# Side-chain chemistry of a minibinder against a bacterial sigma-70 family factor

A helical surface crowded with arginines and carboxylates poses a chemical problem: its charged groups are well solvated, and a binder must compensate for the water it displaces while reaching the nonpolar side chains between them. The target here, a bacterial RNA polymerase sigma factor of the sigma-70 family (possibly a single domain of it), presented such a surface to a 69-residue minibinder.

Target sequence: MDAERRIRRNIEDILQNHDQEIMTIDAQIEAERAALEADLESIRARAYPSIKYDDVRVQTTSDPDSKMVHIVEAIERRRKRAERNIAALEERRRQIEAVYHNILSLDTKSKCVLLTLYYPKRTYEEAAEILNVDVSTIARRRKDAIASLVKRFWHTEKNRLPANEEKCVKI

Starting binder sequence: MVERLSSSGAYRIRYRDPDTGETYDVILYFNSNGDVKYVYIDGDLYFYFFFPLSPEIERIIEDAVRLVR

Modelled complex:
Amino acid sequence: MDAERRIRRNIEDILQNHDQEIMTIDAQIEAERAALEADLESIRARAYPSIKYDDVRVQTTSDPDSKMVHIVEAIERRRKRAERNIAALEERRRQIEAVYHNILSLDTKSKCVLLTLYYPKRTYEEAAEILNVDVSTIARRRKDAIASLVKRFWHTEKNRLPANEEKCVKI
Amino acid sequence: MVERLSSSGAYRIRYRDPDTGETYDVILYFNSNGDVKYVYIDGDLYFYFFFPLSPEIERIIEDAVRLVR
């Protein structure tokens, strides 16, 4: 129940916003790369902060390798997080494109009503004029087409449920 | 603690799991319908929309949403 409704709401959001969502995702990927670079610069700055003023240099030489190991580990953790976030964004991008591609596989009436309403986005009145049908016909065909799209998307994407998205807790 | 981020309308929550005592830095992003769109949890990005996430992640998100609403 909640899964089907969740998929339908997400599909409807994508249909309303396809091009903007793609642009936003691409911008978010670049933002992840920029944030990674900034964070790595900050970590490295802490690694070589005040060589002239680093009291650790004077008193803690007994375990200098431990400090360097922690710095390397911090850099690697941050790189891996950026990689995971970019992979999530790329998967979302693919899912948005998959909605469009699943529309192309629907029966002719369903395909035509969804393409006319959403690619590009149009009012029901505009779509009715283009397709030469009543507005009530647009509303009914859209409803049926969305139901078909949700079922098709569920079946084509269910086997792709990512096992690796289960990890949330840092230990 | 709940803080609204000015530019995006997102909410930042320092969430503590009542069962484990662990804390998380959660940032919730909502779409125009008021649904959660995506979430950062300790800097890790999760999309909430199509399929269920792990039960632990779903609980963190749901609890954080209750703190905002």
């Amino acid at each position: 129940m909640d899964a089907e409704r969740r998929i339908r709401r997400n599909i409807e959001d994508i249909l309303q916003n396809h091009d903007q969502e793609i642009m936003t995702i691409d911008a978010q990927i670049e933002a992840e790369r920029a944030a990674l670079e900034a964070d790595l610069e900050s970590i490295r700055a802490r690694a070589y902060p005040s060589i002239k003023y680093d009291d650790v240099r004077v008193q803690t030489t007994s375990d200098p390798d431990s400090k360097m190991v922690h710095i390397v580990e911090a850099i690697e953790r941050r790189r891996k997080r950026a990689e995971r976030n970019i992979a999530a964004l790329e998967e979302r991008r693919r899912q948005i494109e998959a909605v469009y591609h699943n529309i192309l596989s629907l029966d002719t009436k369903s395909k035509c009503v969804l393409l006319t309403l959403y690619y590009p986005k149009r009012t029901y009145e505009e779509a009715a004029e283009i397709l030469n049908v009543d507005v009530s016909t647009i509303a009914r065909r859209r409803k049926d087409a969305i139901a078909s799209l949700v079922k098709r998307f569920w079946h084509t994407e269910k086997n792709r449920l990512p096992a690796n998205e289960e990890k949330c807790v840092k230990i | 603690m709940v803080e609204r981020l000015s530019s995006s309308g997102a909410y930042r929550i320092r969430y503590r799991d009542p069962d484990t005592g662990e804390t998380y830095d959660v940032i919730l992003y909502f779409n125009s319908n008021g649904d959660v769109k995506y979430v950062y949890i300790d800097g890790d990005l999760y999309f909430y929309f199509f399929f269920p996430l792990s039960p632990e992640i779903e609980r963190i998100i749901e609890d954080a949403v209750r703190l905002v609403r």

All structures and effects on binding came from computational prediction, and none from laboratory measurement.

In the starting model, the binder's fifth strand, including D44 to F47, lay along the target helix bearing R81 to R92. The following loop, including Y48 to F51, reached target residues around R6 and F153. Each round was built on and compared with the baseline, the best design up to that point.

## 1. L45M and Y48L

Following L45M and Y48L, the binder was predicted to bind about as strongly as before, and the baseline was kept. Binder M45 retained leucine's contacts with target N85 and L89 and added a backbone hydrogen bond to N164. Binder L48 still lay against target R6, and its backbone bonded to N10. Methionine seemed an adequate nonpolar substitute, and the ring at position 48 appeared dispensable.

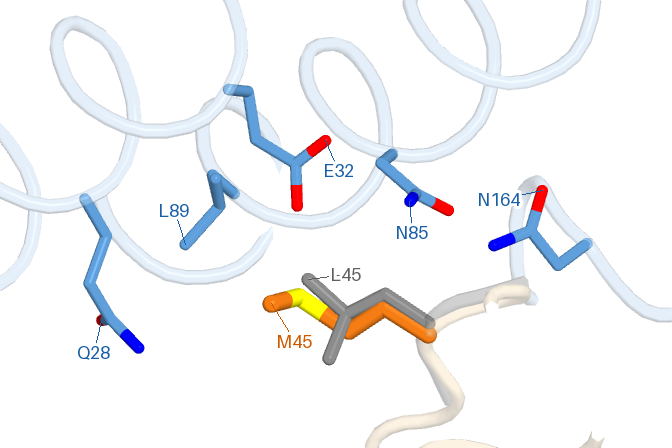
Binder change L45M, with the old side chain in gray, the new one in orange, and target residues including N85, L89 and N164 in blue. Throughout, dashed lines are the polar contacts of just the one model drawn; a bond that most other predictions lack is treated as absent in the text.

## 2. K37Y and Y40P

Carrying K37Y and Y40P, the modelled complex appeared far less stable than the baseline, and both changes were dropped. In the binder's fourth strand, K37 had formed a salt bridge with target E21, and Y40 a hydrogen bond with target E32. The variant could not be placed reliably. Tyrosine removed a complementary charge, and proline, lacking an amide hydrogen, may have disrupted the strand.

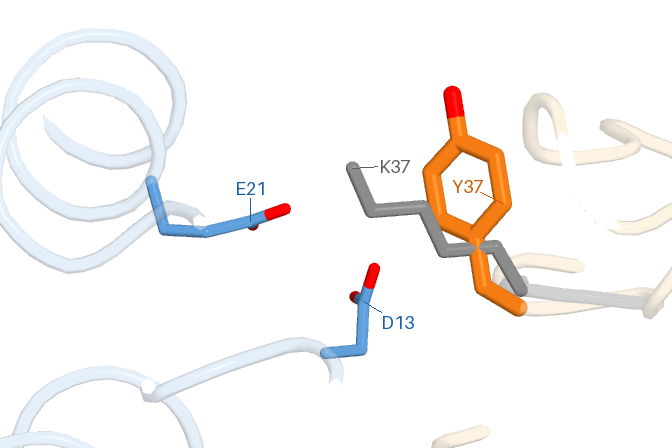
Binder change K37Y, laid onto the baseline pose, with target D13 and E21.

## 3. N31H and F47Y

With N31H and F47Y, the complex was predicted to form less readily, so the baseline stood. Binder loop residue 31 went from grazing target D13 to hydrogen bonding with it. Binder Y47 kept phenylalanine's contacts with target L89 and R92 but lost A88, and the salt bridge from binder K37 to target E21 disappeared. The added hydroxyl may have suited this largely nonpolar patch poorly.

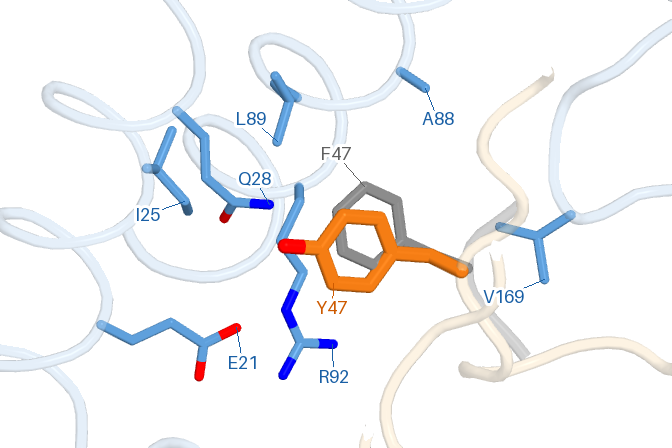
Binder change F47Y among target residues including A88, L89 and R92.

## 4. Y40K and Y48D

Predicted binding under Y40K and Y48D was severely impaired, and the pair was discarded. Binder K40 replaced the hydrogen bond to target E32 with a salt bridge, while binder D48 only skimmed target R6 and Q95, where tyrosine had rested against R6. The new charge pair apparently could not make up for the lost aromatic surface.

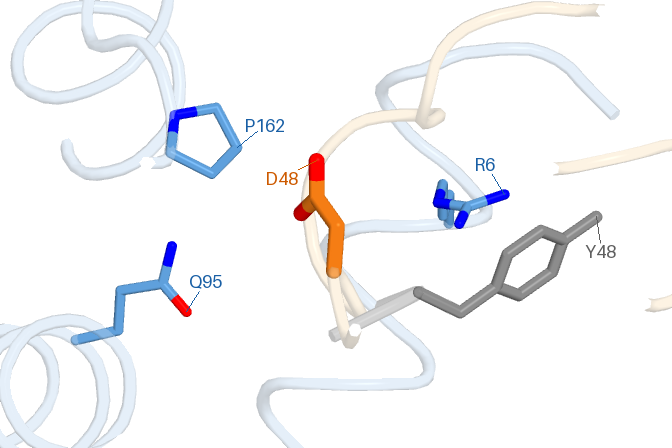
Binder change Y48D with target R6, Q95 and P162.

## 5. L45K and E58R

Following L45K and E58R, the binder was expected to bind far more weakly, and neither change was kept. No dependable bound structure emerged. Binder L45 had contacted target N85 and L89, and E58, in the binder's helix, had paired with target R6. A charge beside a nonpolar patch and an arginine facing another arginine were both plausible penalties.

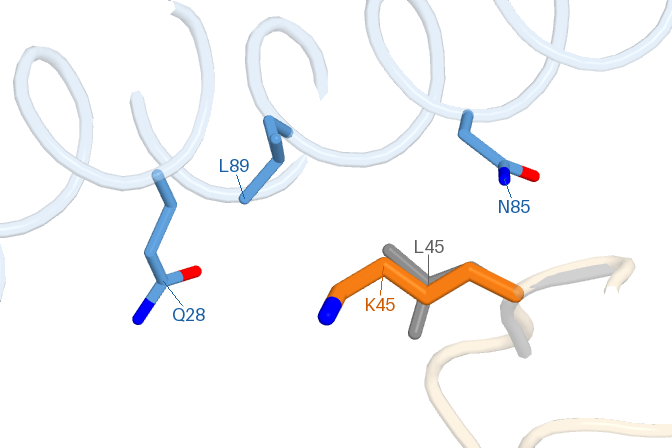
Binder change L45K with target Q28, N85 and L89.

## 6. Y46W and F49L

Carrying Y46W and F49L, the modelled complex appeared about as stable as the baseline, which remained in place. Binder W46 kept tyrosine's contact with target K167 but lost C168. Binder L49 gave up phenylalanine's contact with target R92 while retaining the backbone hydrogen bond to R6, suggesting that the ring at position 49 contributed little.

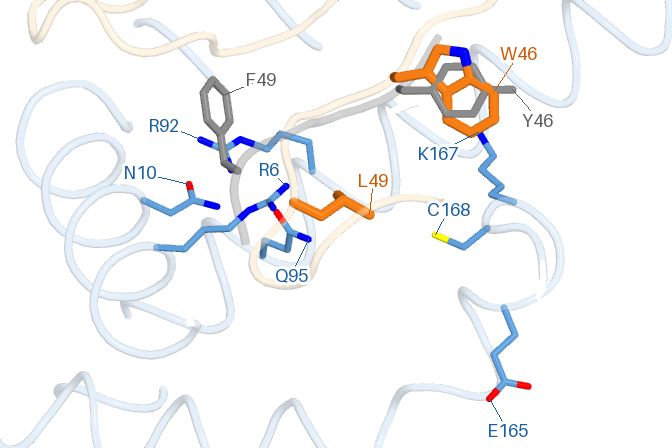
Binder changes F49L and Y46W with target residues including R6, R92, K167 and C168.

## 7. K37F and F49M

With K37F and F49M, the complex was computed to form less readily, and the variant was set aside. Binder F37 lay against target E21 and R92 but could not reproduce lysine's salt bridge to E21. Binder M49 lost the backbone bond to target R6 and the contact with R92, and binder Y48 also left R6. New polar contacts elsewhere apparently did not offset these losses.

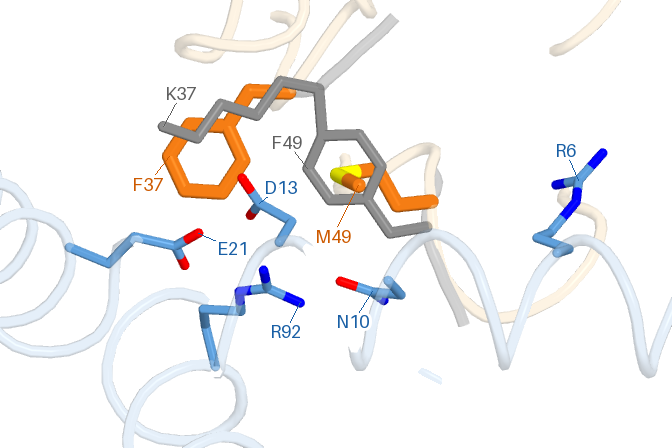
Binder changes F49M and K37F with target R6, N10, D13, E21 and R92.

## 8. L45R and Y48F

Predicted binding under L45R and Y48F was greatly impaired, leaving the baseline unchanged. The variant's position on the target was uncertain. Binder F48 preserved the ring that had met target R6, whereas binder R45 introduced a bulky cation where leucine had met target N85 and L89. The arginine was the likelier cause, although it was not tested alone.

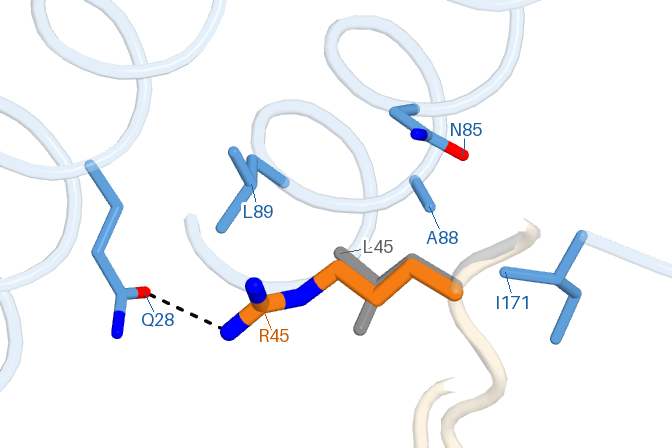
Binder change L45R with target residues including N85, A88 and L89.

## 9. Y24I and I57W

Following Y24I and I57W, the binder was predicted to bind more weakly, and both were dropped. Position 24, in the binder's third strand, had no persistent target contact with either residue. In the binder's helix, W57 met target K167 where isoleucine had met C168. The binder shifted, its Y48 and F49 losing their hold on target R6, perhaps because the altered side-chain sizes disturbed its own packing.

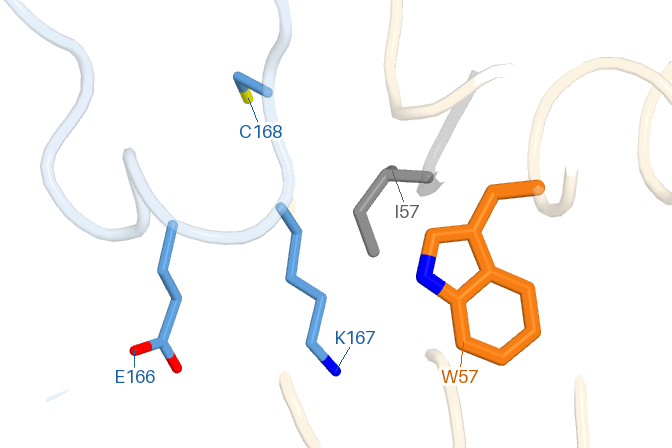
Binder change I57W with target E166, K167 and C168.

## 10. N33M and P52R

Carrying N33M and P52R, the modelled complex appeared more stable, and this design became the baseline. Binder loop residue N33 had made no lasting contact, but M33 lay across target R9, E12 and D13 and formed a backbone hydrogen bond to R9. Binder R52 brought a like charge near target R6, which proline had only brushed. The binder also shifted, and its K37 gained a salt bridge to target D13 while approaching the positive R92. Methionine covering the aliphatic parts of charged side chains was a plausible source of the gain, but the changes were not separated.

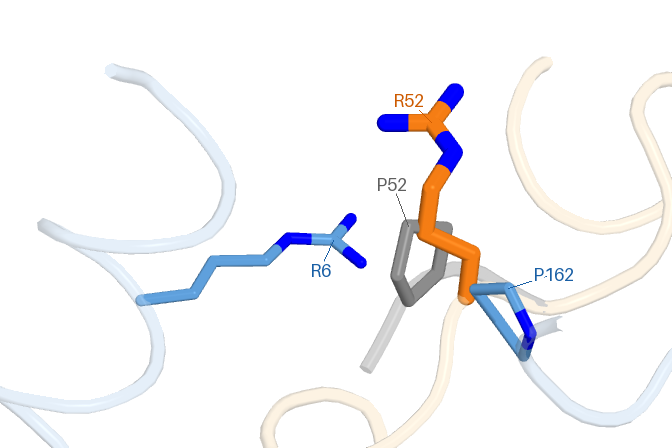
Binder change P52R with target R6 and P162.

## 11. L45G and R52M

With L45G and R52M, the complex was predicted to form far less readily, and neither change was retained. The variant had no trustworthy placement. Binder M52 removed the like charge near target R6, but binder G45 deleted the side chain that had covered target N85, A88 and L89. Lost packing and glycine's low strand propensity may have outweighed any electrostatic relief.

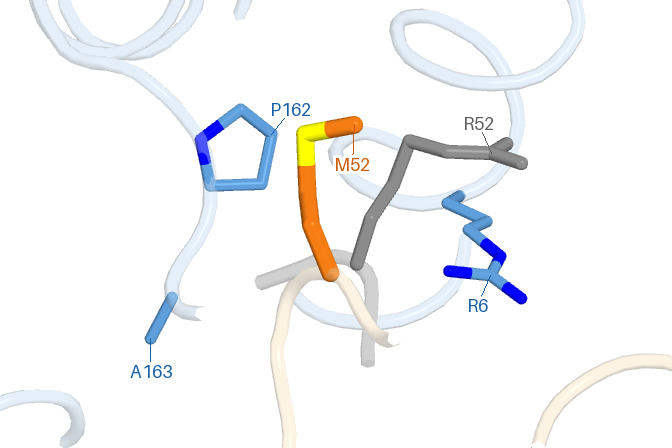
Binder change R52M, laid onto the baseline pose, with target R6, P162 and A163.

## 12. G43Y and F51H

Computed binding under G43Y and F51H was strongly impaired, so the baseline held. Binder Y43 kept the backbone bond to target N85 and gained contact with R81, which binder D44 lost. Binder F51 had rested on target E157 and R160, while H51 hydrogen bonded to both and to target Q95. These contacts did not explain the decline; strain from replacing a loop glycine was one possibility.

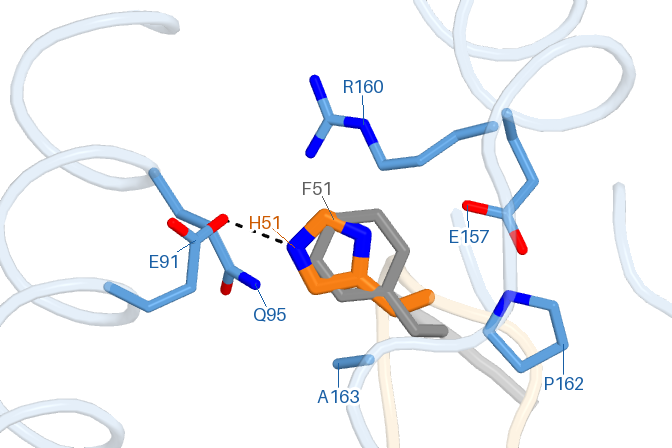
Binder change F51H with target residues including Q95, E157 and R160.

## 13. F47D and Y48E

Following F47D and Y48E, the binder was expected to bind more weakly, and the pair was rejected. Binder D47 exchanged packing against target A88, L89 and R92 for a salt bridge with R92. Binder E48 likewise formed a salt bridge with target R6, where tyrosine had packed and hydrogen bonded. As in round 4, charge pairs seemed a poor exchange for rings, possibly because charged groups are costly to desolvate.

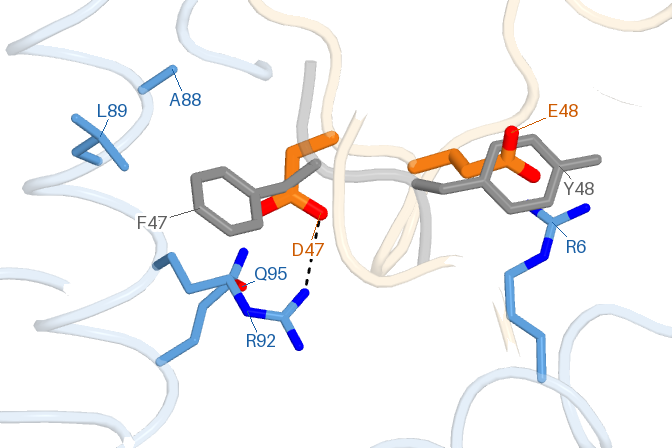
Binder changes F47D and Y48E with target R6, A88, L89, R92 and Q95.

## 14. F47S and R52W

Carrying F47S and R52W, the modelled complex appeared less stable than the baseline and was not pursued. Binder W52 removed the like charge near target R6 and reached A3. Binder S47, however, made only glancing contact with target R92 and Q95. Uncovering target A88 and L89 probably cost more than the tryptophan supplied.

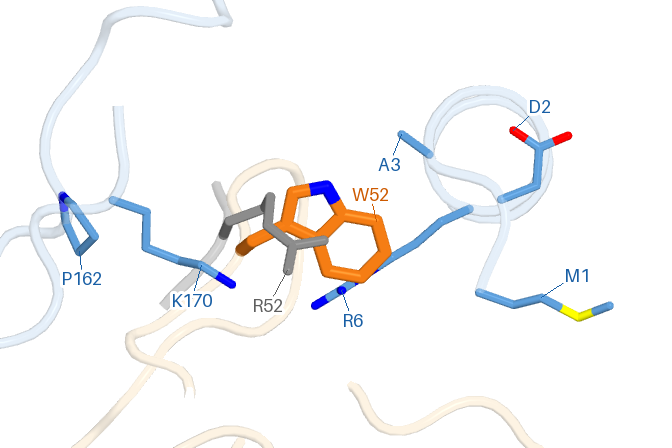
Binder change R52W with target residues including A3, R6 and P162.

## 15. N31Q and F50A

With N31Q and F50A, the complex was predicted to form less readily, and both were discarded. Binder F50 had nestled among target I7, N10, I11, I14, Q95 and F153, whereas alanine merely brushed R6. Binder Q31 loosened the contact with target D13, and the binder moved. Vacating the hydrophobic pocket may have contributed, as may the weaker packing at D13.

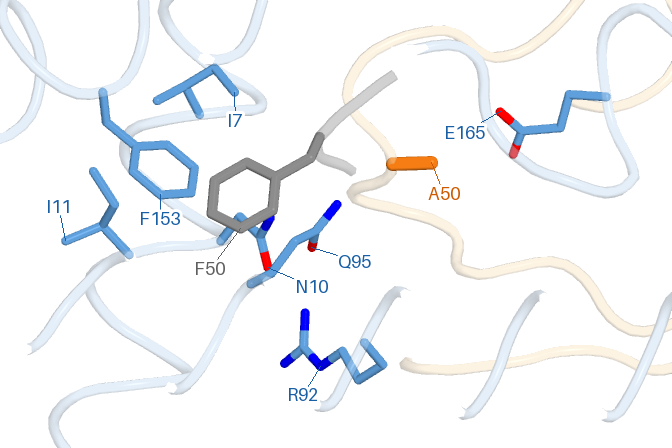
Binder change F50A with target residues including I7, N10, I11 and F153.

## 16. S54V and I57A

Predicted binding under S54V and I57A was impaired, and the baseline was retained. Neither binder position had steadily contacted the target in the baseline; afterwards, loop residue V54 only grazed target V169 and A57 remained out of contact. Binder Y48 lost packing against target R6, and binder F50 against target I11, suggesting an indirect effect on the loop's support.

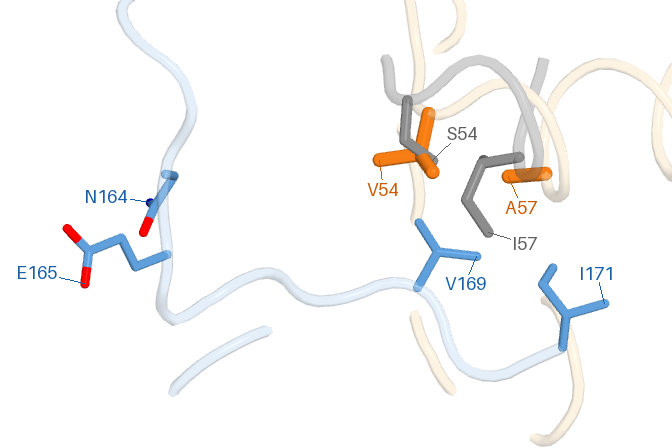
Binder changes S54V and I57A with target N164, E165, V169 and I171.

## 17. D35N and F50M

Following D35N and F50M, the binder was computed to bind about as strongly as before, and the baseline stayed. Binder loop residue N35 lost aspartate's salt bridge to target R9, and binder M50 lay against target E91 and Q95 instead of filling the pocket. The contacts did not explain this tolerance, which cautioned against treating either original residue as essential.

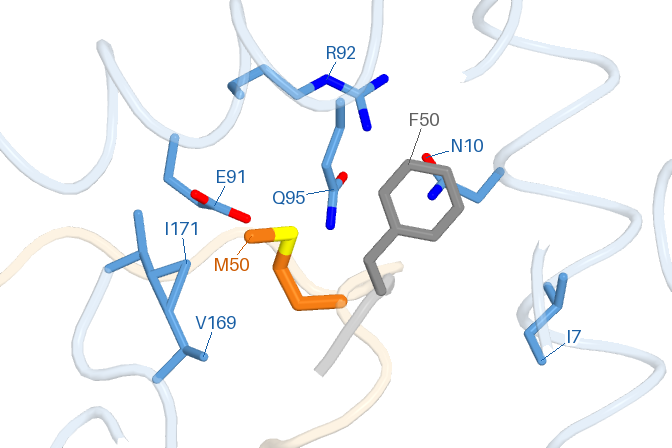
Binder change F50M with target residues including I7, N10, E91 and Q95.

## 18. D44E and F49G

Carrying D44E and F49G, the modelled complex appeared far more stable than the baseline, and both changes were adopted. Binder E44 kept the salt bridge to target R84 but no longer packed against R81. Binder F49 had leaned on target N10, whereas G49 formed backbone hydrogen bonds to target R6 and N10. Binder F51 also regained contact with target W154, lost in round 10. Glycine may have let the loop settle closer, and glutamate's reach may have eased the salt bridge, but neither was tested alone.

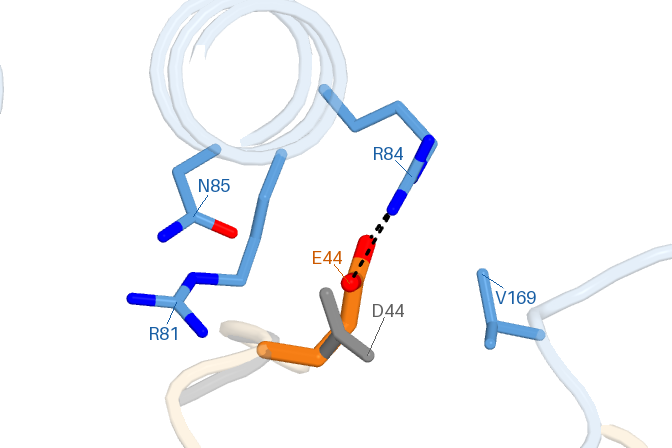
Binder change D44E with target R81, R84, N85 and V169.

## The final design and the target's preferences

The best design came from round 18. It carried N33M, D44E, F49G and P52R, had a confidently modelled interface, and was predicted to bind far more strongly than the starting binder.

Final binder sequence: MVERLSSSGAYRIRYRDPDTGETYDVILYFNSMGDVKYVYIDGELYFYGFFRLSPEIERIIEDAVRLVR

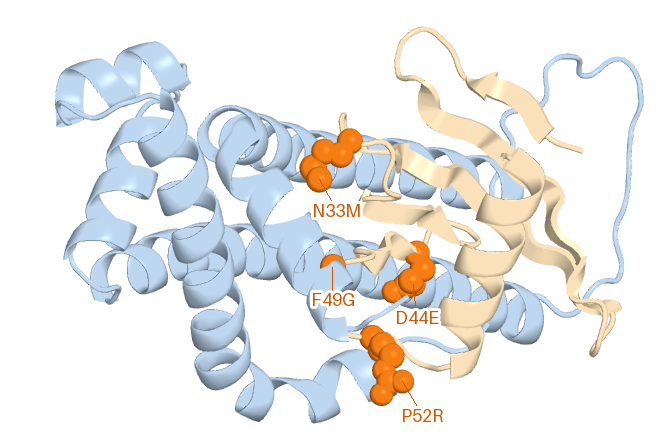
The whole final complex, with the target in pale blue, the binder in pale orange, and side chains differing from the start as orange spheres.

The predictions favored nonpolar side chains at binder positions 45 and 47, over target A88 and L89: leucine or methionine at 45, and phenylalanine at 47. In the adjoining binder loop, they favored G49, with its backbone bonded to target R6 and N10, flanked by large uncharged residues. Binder F50 occupied the pocket around target I7 and F153, although a methionine variant was tolerated, and binder F51 met target W154 and E157.

Around this center, the favored design placed binder M33 across target R9, E12 and D13, and hydrogen bonded binder Y40 to target E32. Salt bridges joined binder D35 to target R9, binder K37 to target D13 and E21, binder E44 to target R84, and binder E58 to target R6.

Because changes came in pairs, individual preferences remained inferences. The predictions disfavored designs with a positive charge or glycine at binder position 45, a more polar residue at 47, an aromatic residue at 37, a carboxylate at 48, alanine at 50 or a reversed charge at 58, as well as those replacing binder N31, Y40, G43, F51 or I57. Overall, they favored keeping nonpolar packing and backbone hydrogen bonds over trading aromatic contacts for additional salt bridges.